# Nanobody substitutions against OLC1v1023494C1

The target is OLC1v1023494C1 from Oldenlandia corymbosa var. corymbosa.

Target sequence: MRQKVVIKVVSMSDHKTRKKALKTVVSCFGVDSIALQGESKDKIEVIGEGMDAVTITKSLRKNVGHAEIVNLGPVD

Starting nanobody, numbered sequentially rather than by an antibody scheme: QVQLQESGGGLVQAGGSLRLSCAASGGTISSYSMGWFRQAPGKEREFVAASSSSGGRTYYADSVRGRFTISRDNAKNTVYLEMNSLKPEDTAVYYCAAARVPGGGISHPLVIDFWGQGTQVTVSS

Predicted starting complex, target first:
Amino acid sequence: MRQKVVIKVVSMSDHKTRKKALKTVVSCFGVDSIALQGESKDKIEVIGEGMDAVTITKSLRKNVGHAEIVNLGPVD
Amino acid sequence: QVQLQESGGGLVQAGGSLRLSCAASGGTISSYSMGWFRQAPGKEREFVAASSSSGGRTYYADSVRGRFTISRDNAKNTVYLEMNSLKPEDTAVYYCAAARVPGGGISHPLVIDFWGQGTQVTVSS
């Protein structure tokens, strides 16, 4: 089952932080695609199968900074 | 330290076909997620297709799905993009890309570790 997770991450205006956040997410299990969302591009849209949204968020908090799940559900 | 060299670009009429090749050296493509991006004048580099290393899965941008096919030849250490039913909007510089990720999608340029030099594809109307 394909899922979509949207995660808001702090300090995404910083280019190094943005790159680190995207690399952190794409390295997690089950991630098929990533995109930036929001007017300030501070949300990461993650699409995949078998993903653990909590684990992805914990990895972001460990490697990057404050992160919170904004949306979680099946892909349309 | 993988190095990527694209070839096969050129001028083609709308409705035509091209096959792009990306030869890798300094590393084996089986260790990477491999993909293609493209950049038209005045636009950002955009995702086209990817082939994951972990499960042989392929991913395509909606604009090319059904027309383009990514494939690998591990013996030649080469990745291909077969482009059919070409349209003028496919005109761009096409870049081969590689990323050290376990099987994830590489749909955003910031996650790419190695880029090729690019090859021009021009589709005339």

Every structure and effect described here is a prediction, and none rests on a binding measurement.

## CDR3 along the target's strand and helix

The first mutant combines Ile106Leu and Ser107Gly in the binder's CDR3. Relative to the incumbent, here the starting design, predicted binding deteriorates sharply. Ile106 has no steady target contact, whereas Ser107 rests against target Ser33 and hydrogen-bonds to the backbone of target Ile34. The mutant has no reliable docked position. Glycine may loosen this strand contact, but the two substitutions cannot be judged separately.

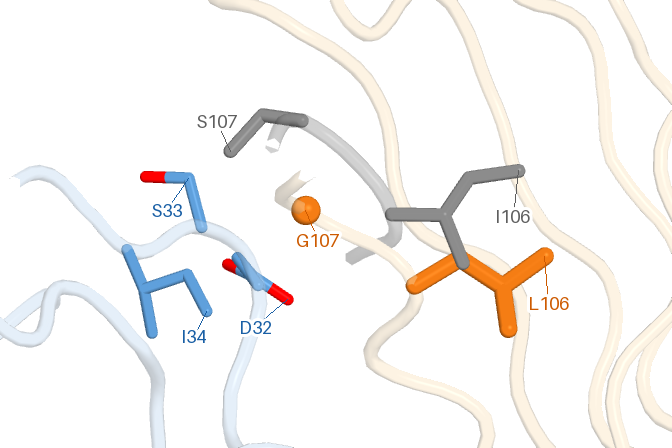
Ser107Gly and Ile106Leu near target Asp32, Ser33 and Ile34, with old side chains in gray, new ones in orange and target residues in blue. Dashes in these pictures mark polar contacts in a single prediction; the text counts only contacts that most of the models share.

Per the model, binding after Leu110Phe moves steeply downward. In CDR3, Leu110 nestles against His15, Arg18 and Leu22 of the target helix, and with phenylalanine no convincing complex forms. Both side chains are hydrophobic, so the shape of the rigid, larger ring is the likely problem.

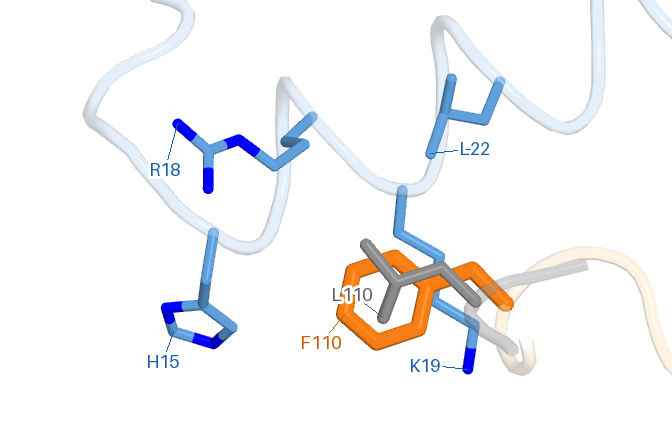
Leu110Phe beside target His15, Arg18, Lys19 and Leu22.

For Gly104Val with Val111Asp, the prediction is a major setback. In CDR3, Gly104 only grazes target Val31 and Asp32, while Val111 lies against target Leu22, Lys23 and Val26. The mutant's placement is uncertain. A carboxylate on that largely nonpolar patch could be costly, as could a branched residue replacing a flexible glycine.

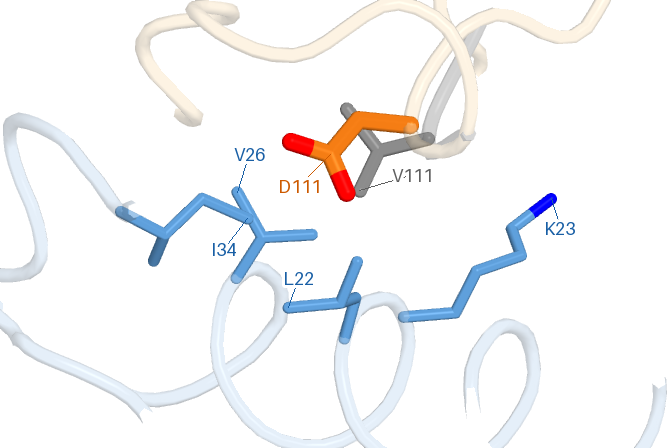
Val111Asp, overlaid on the earlier design's pose, with target Leu22, Lys23, Val26 and Ile34.

## Around target Lys23 and the helix face

With Ser31Thr and Val101Glu, the nanobody is predicted to bind the target more tightly. Binder position 31, in CDR1, makes no steady contact as either residue. In CDR3, Val101 leans on target Val26; Glu101 keeps that contact, reaches target Ser27 and forms a salt bridge with target Lys23. The charge pair is a plausible explanation, although it is not tested alone. Both substitutions carry forward in the new incumbent.

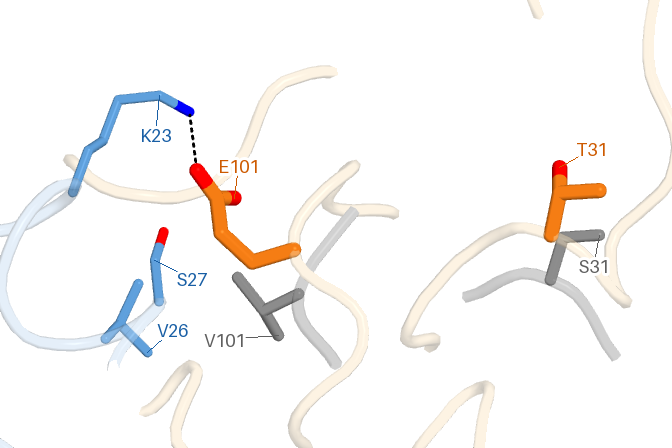
Val101Glu and Ser31Thr, with target Lys23, Val26 and Ser27.

Checked in silico, Gly105Asn with Leu110Met looks like a severe downgrade. In the incumbent, CDR3's Gly105 brushes target Val26 and the stretch from Val31 to Ile34, and Leu110 sits on the helix. The mutant finds no dependable binding mode. Asparagine may crowd the strand, or methionine may fit the helix less snugly.

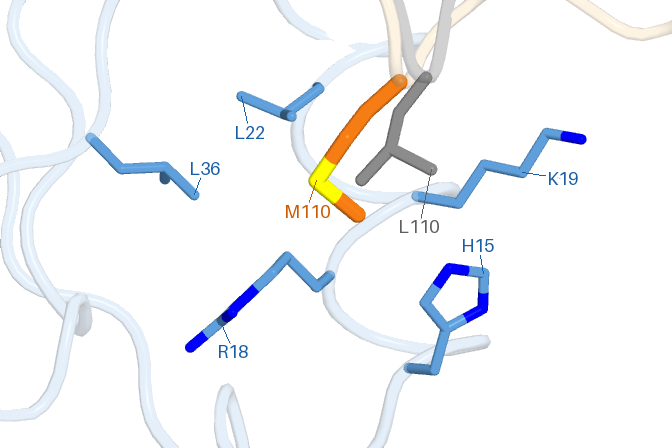
Leu110Met among target His15, Arg18, Lys19, Leu22 and Leu36.

With Asp113Ala in place, the modelled target is engaged less well than by the incumbent. Asp113, in CDR3, forms a salt bridge with target Lys23, whereas alanine makes no steady contact. Binder Arg100 also ends up near that lysine. The aspartate therefore seems useful both as a partner for Lys23 and as a buffer between two positive charges.

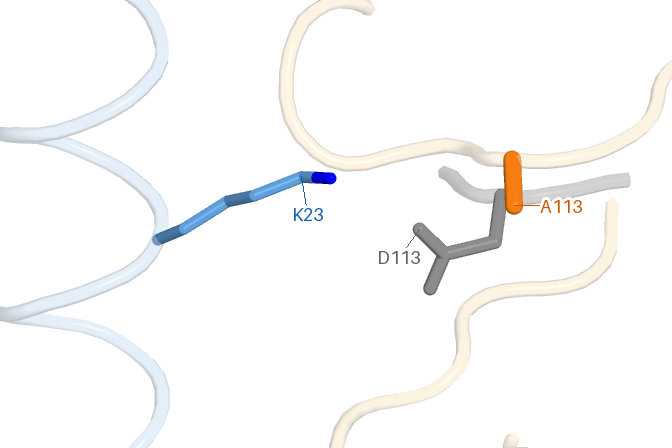
Asp113Ala and target Lys23.

When Val111Ile accompanies Asp113Leu, predicted binding deteriorates greatly, and no trustworthy pose remains. Leucine cannot keep the salt bridge to target Lys23, while isoleucine adds bulk where Val111 meets the helix. The drop exceeds that for Asp113Ala, but either new side chain could account for the difference.

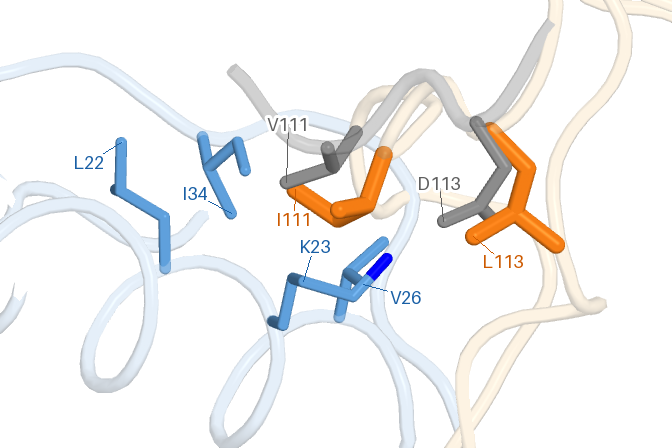
Val111Ile and Asp113Leu, overlaid on the earlier design's pose, with target Leu22, Lys23, Val26 and Ile34.

## The strand edge and the leucine site

After Ser107Leu, modelled binding moves far downward. Serine touches target Ser33 and hydrogen-bonds to the Ile34 backbone, but the leucine mutant cannot be placed with confidence. A strand edge offers polar backbone groups, which a bulky hydrocarbon side chain may cover without satisfying.

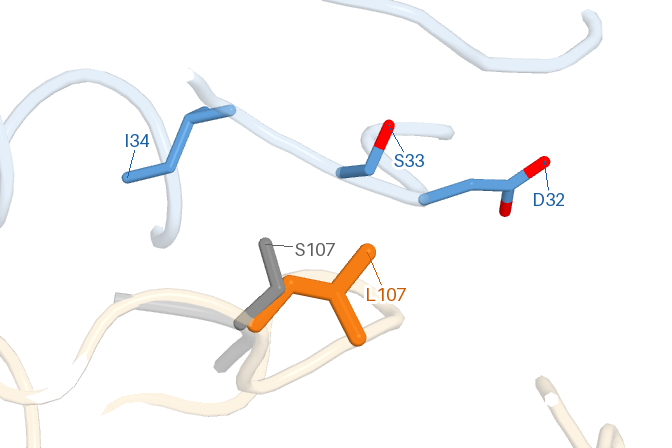
Ser107Leu next to target Asp32, Ser33 and Ile34.

The computed verdict on Tyr59Arg with Asp113His is a large setback. Tyr59, in CDR2, rests on target Asp32, and Asp113 pairs with target Lys23. Arginine might seem a natural partner for Asp32, yet no credible complex emerges. Losing the acid at 113 probably contributes, and the arginine's own effect remains unknown.

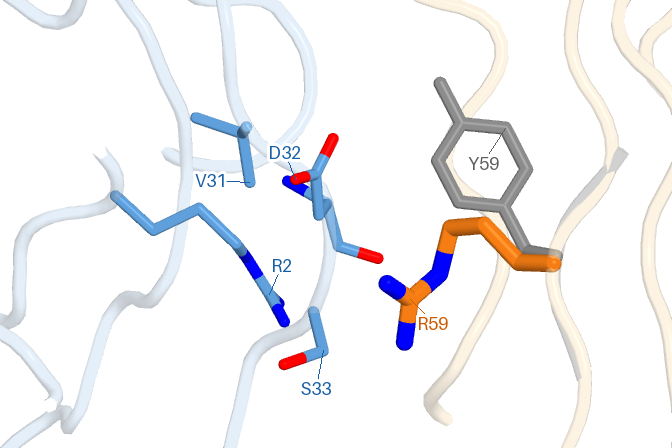
Tyr59Arg, overlaid on the earlier design's pose, with target Arg2, Val31, Asp32 and Ser33.

Carrying Leu110Ser, the nanobody is expected to bind far more loosely. Leucine's contacts with target His15, Arg18 and Leu22 give way to an unresolved pose. Serine is probably too small and polar to cover this surface. Since phenylalanine also fares badly, the site appears to need a close match in size and shape.

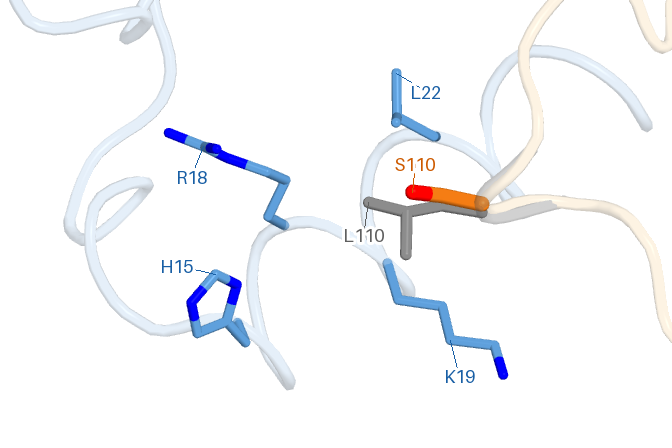
Leu110Ser beside target His15, Arg18, Lys19 and Leu22.

In silico, Ser107Asn looks like an upgrade. Asparagine preserves the contact with target Ser33 and the hydrogen bond to the Ile34 backbone. Nearby, binder Gly105 recovers a backbone-to-backbone hydrogen bond with target Asp32 that the starting design also has. Asparagine is close to leucine in size, so polarity may be what suits it to this strand edge. This mutant becomes the incumbent.

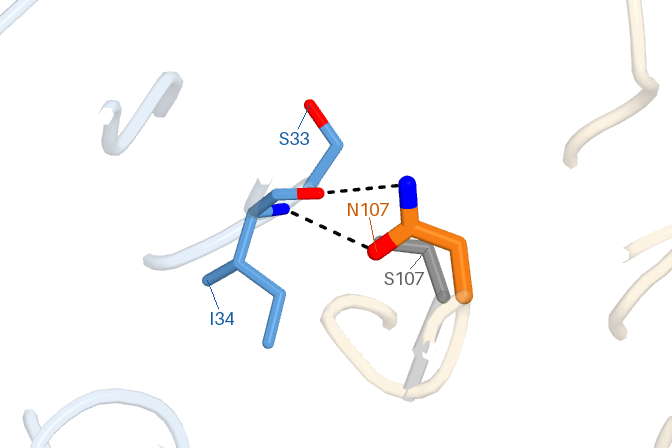
Ser107Asn with target Ser33 and Ile34.

With Gly105Asp and Leu110Met in place, predicted engagement is much worse than the incumbent's. Gly105's backbone bonds to target Asp32, and Leu110 contacts target His15, Arg18, Lys19 and Leu22; the mutant has no settled pose. An aspartate close to Asp32 could be repelled. However, both Gly105 mutants also carry Leu110Met, so neither position can be singled out.

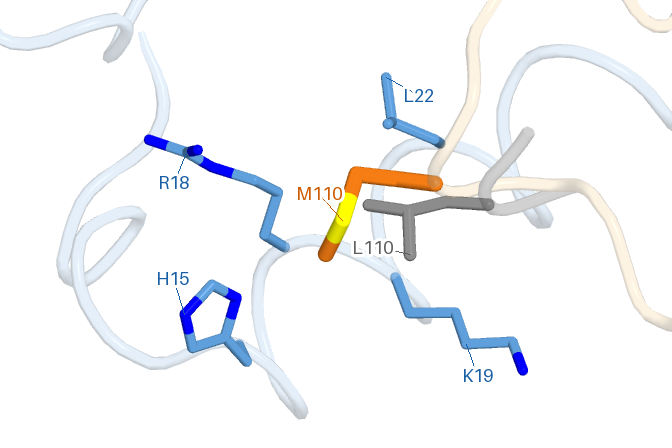
Leu110Met with target His15, Arg18, Lys19 and Leu22.

## The hydrophobic contacts on the helix

For Leu110Tyr, computed binding deteriorates markedly. Tyrosine touches the same target residues as leucine: His15, Arg18, Lys19 and Leu22. Elsewhere, binder Glu101 loses a hydrogen bond to target Ser27, and the backbone of binder Val111 loses one to target Lys23. The larger ring may shift the loop, showing how a substitution can keep its own contacts while disturbing others.

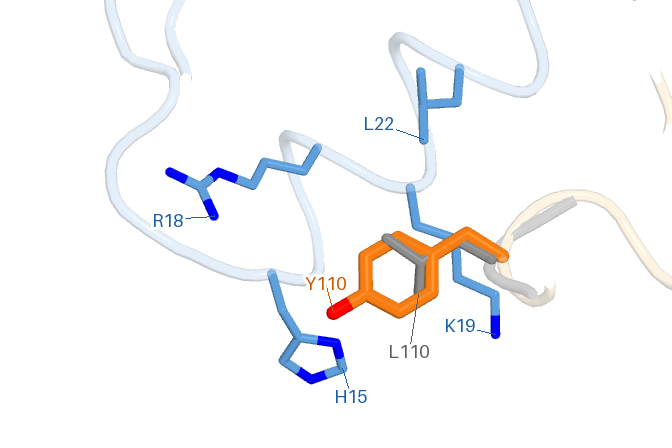
Leu110Tyr against target His15, Arg18, Lys19 and Leu22.

Per the model, Val111Ile on its own moves binding downward. Isoleucine retains target Leu22, Val26 and the backbone hydrogen bond to Lys23, but trades packing against Lys23 for contact with Ile34. The hydrogen bonds from binder Glu101 to target Ser27 and from binder Gly105 to target Asp32 both disappear. One extra carbon seems enough to unsettle the fit.

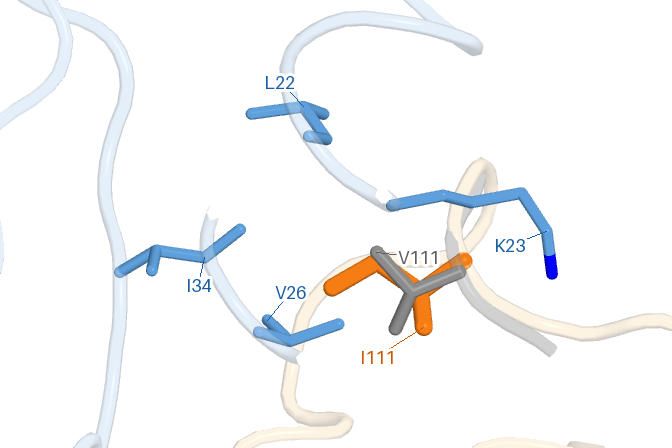
Val111Ile among target Leu22, Lys23, Val26 and Ile34.

## CDR2 and the middle of CDR3

Tyr59Asn comes out as a predicted improvement. In CDR2, tyrosine lies against target Asp32 and hydrogen-bonds to it, whereas asparagine makes only glancing contact. Binder Arg57 gains a hydrogen bond to the backbone of target Gly30, while the Glu101 and Gly105 hydrogen bonds just described are lost. The smaller residue may let Arg57 settle, though the contacts alone do not explain the gain. This mutant is the new incumbent.

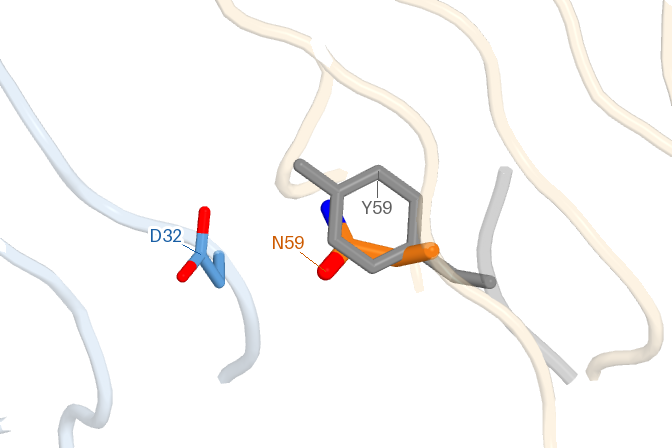
Tyr59Asn and target Asp32.

With Gly103Asp, the nanobody is predicted to bind much more loosely. Both glycine and aspartate at this CDR3 position merely skim target Val31. Binder Asn107 gains contact with target Ile34, but binder Arg57 loses its hydrogen bond to target Gly30. These small shifts hardly explain so large a drop; the loop may need glycine's backbone freedom.

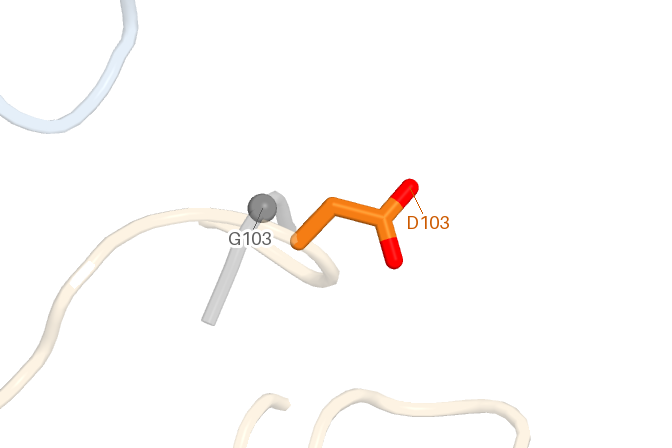
Gly103Asp, with no target residue close enough to be drawn.

Checked in silico, His108Met looks like a substantial downgrade. In CDR3, His108 lies against target Leu22 and Ile34, bridging helix and strand. Methionine might seem suited to these nonpolar neighbours, but the mutant yields no reliable pose. The flat, partly polar ring may provide a fit that a flexible chain cannot.

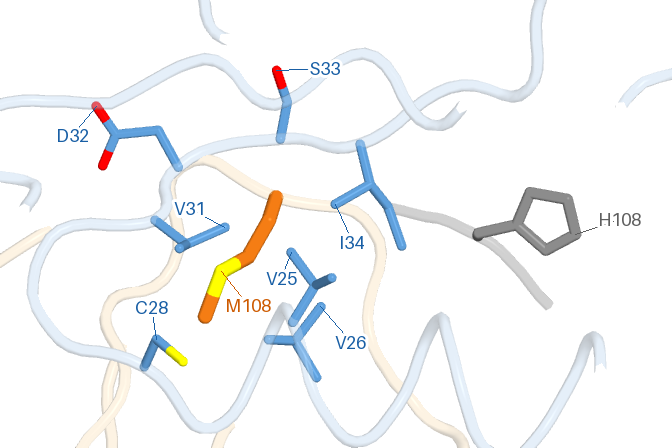
His108Met, overlaid on the earlier design's pose, near target Val25, Val26, Val31 and Ile34.

## What the target wants from a binder

The best design carries Ser31Thr, Tyr59Asn, Val101Glu and Ser107Asn. It is predicted to bind far better than the starting nanobody, with a confidently modelled interface.

Final sequence: QVQLQESGGGLVQAGGSLRLSCAASGGTISTYSMGWFRQAPGKEREFVAASSSSGGRTNYADSVRGRFTISRDNAKNTVYLEMNSLKPEDTAVYYCAAAREPGGGINHPLVIDFWGQGTQVTVSS

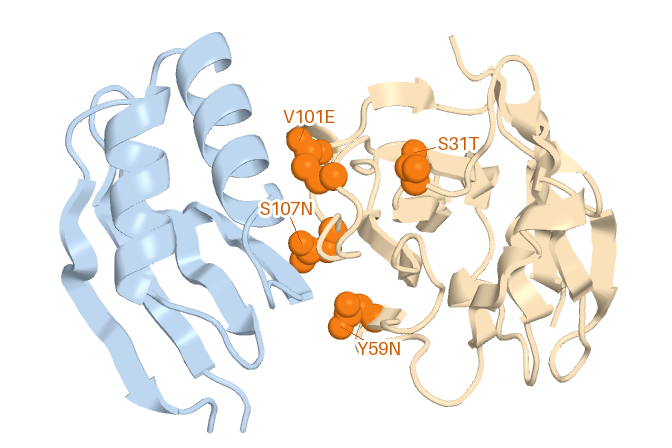
The final complex, with the target in pale blue, the binder in pale orange and side chains that differ from the start as orange spheres.

On the target helix, the predictions favor closely fitting aliphatic side chains: binder Leu110 against His15, Arg18 and Leu22, and binder Val111 against Leu22, Lys23 and Val26. They also favor acids at binder positions 101 and 113, both paired with target Lys23. Binder His108 is best kept where it spans target Leu22 and Ile34.

Along the target strand, the predictions favor a compact polar residue at binder position 107, with asparagine ahead of serine. In CDR2, Arg57, which is never varied, pairs with target Asp32 and bonds to the Gly30 backbone, while asparagine is preferred to tyrosine at 59. Binder Thr31 has no demonstrated role.

The predictions argue against aromatic rings or serine at binder position 110, extra bulk at 111, leucine at 107, methionine at 108, aspartate at 103 and removal of the acid at 113. Keeping binder Gly104 and Gly105 is also prudent, although they are changed only alongside other substitutions.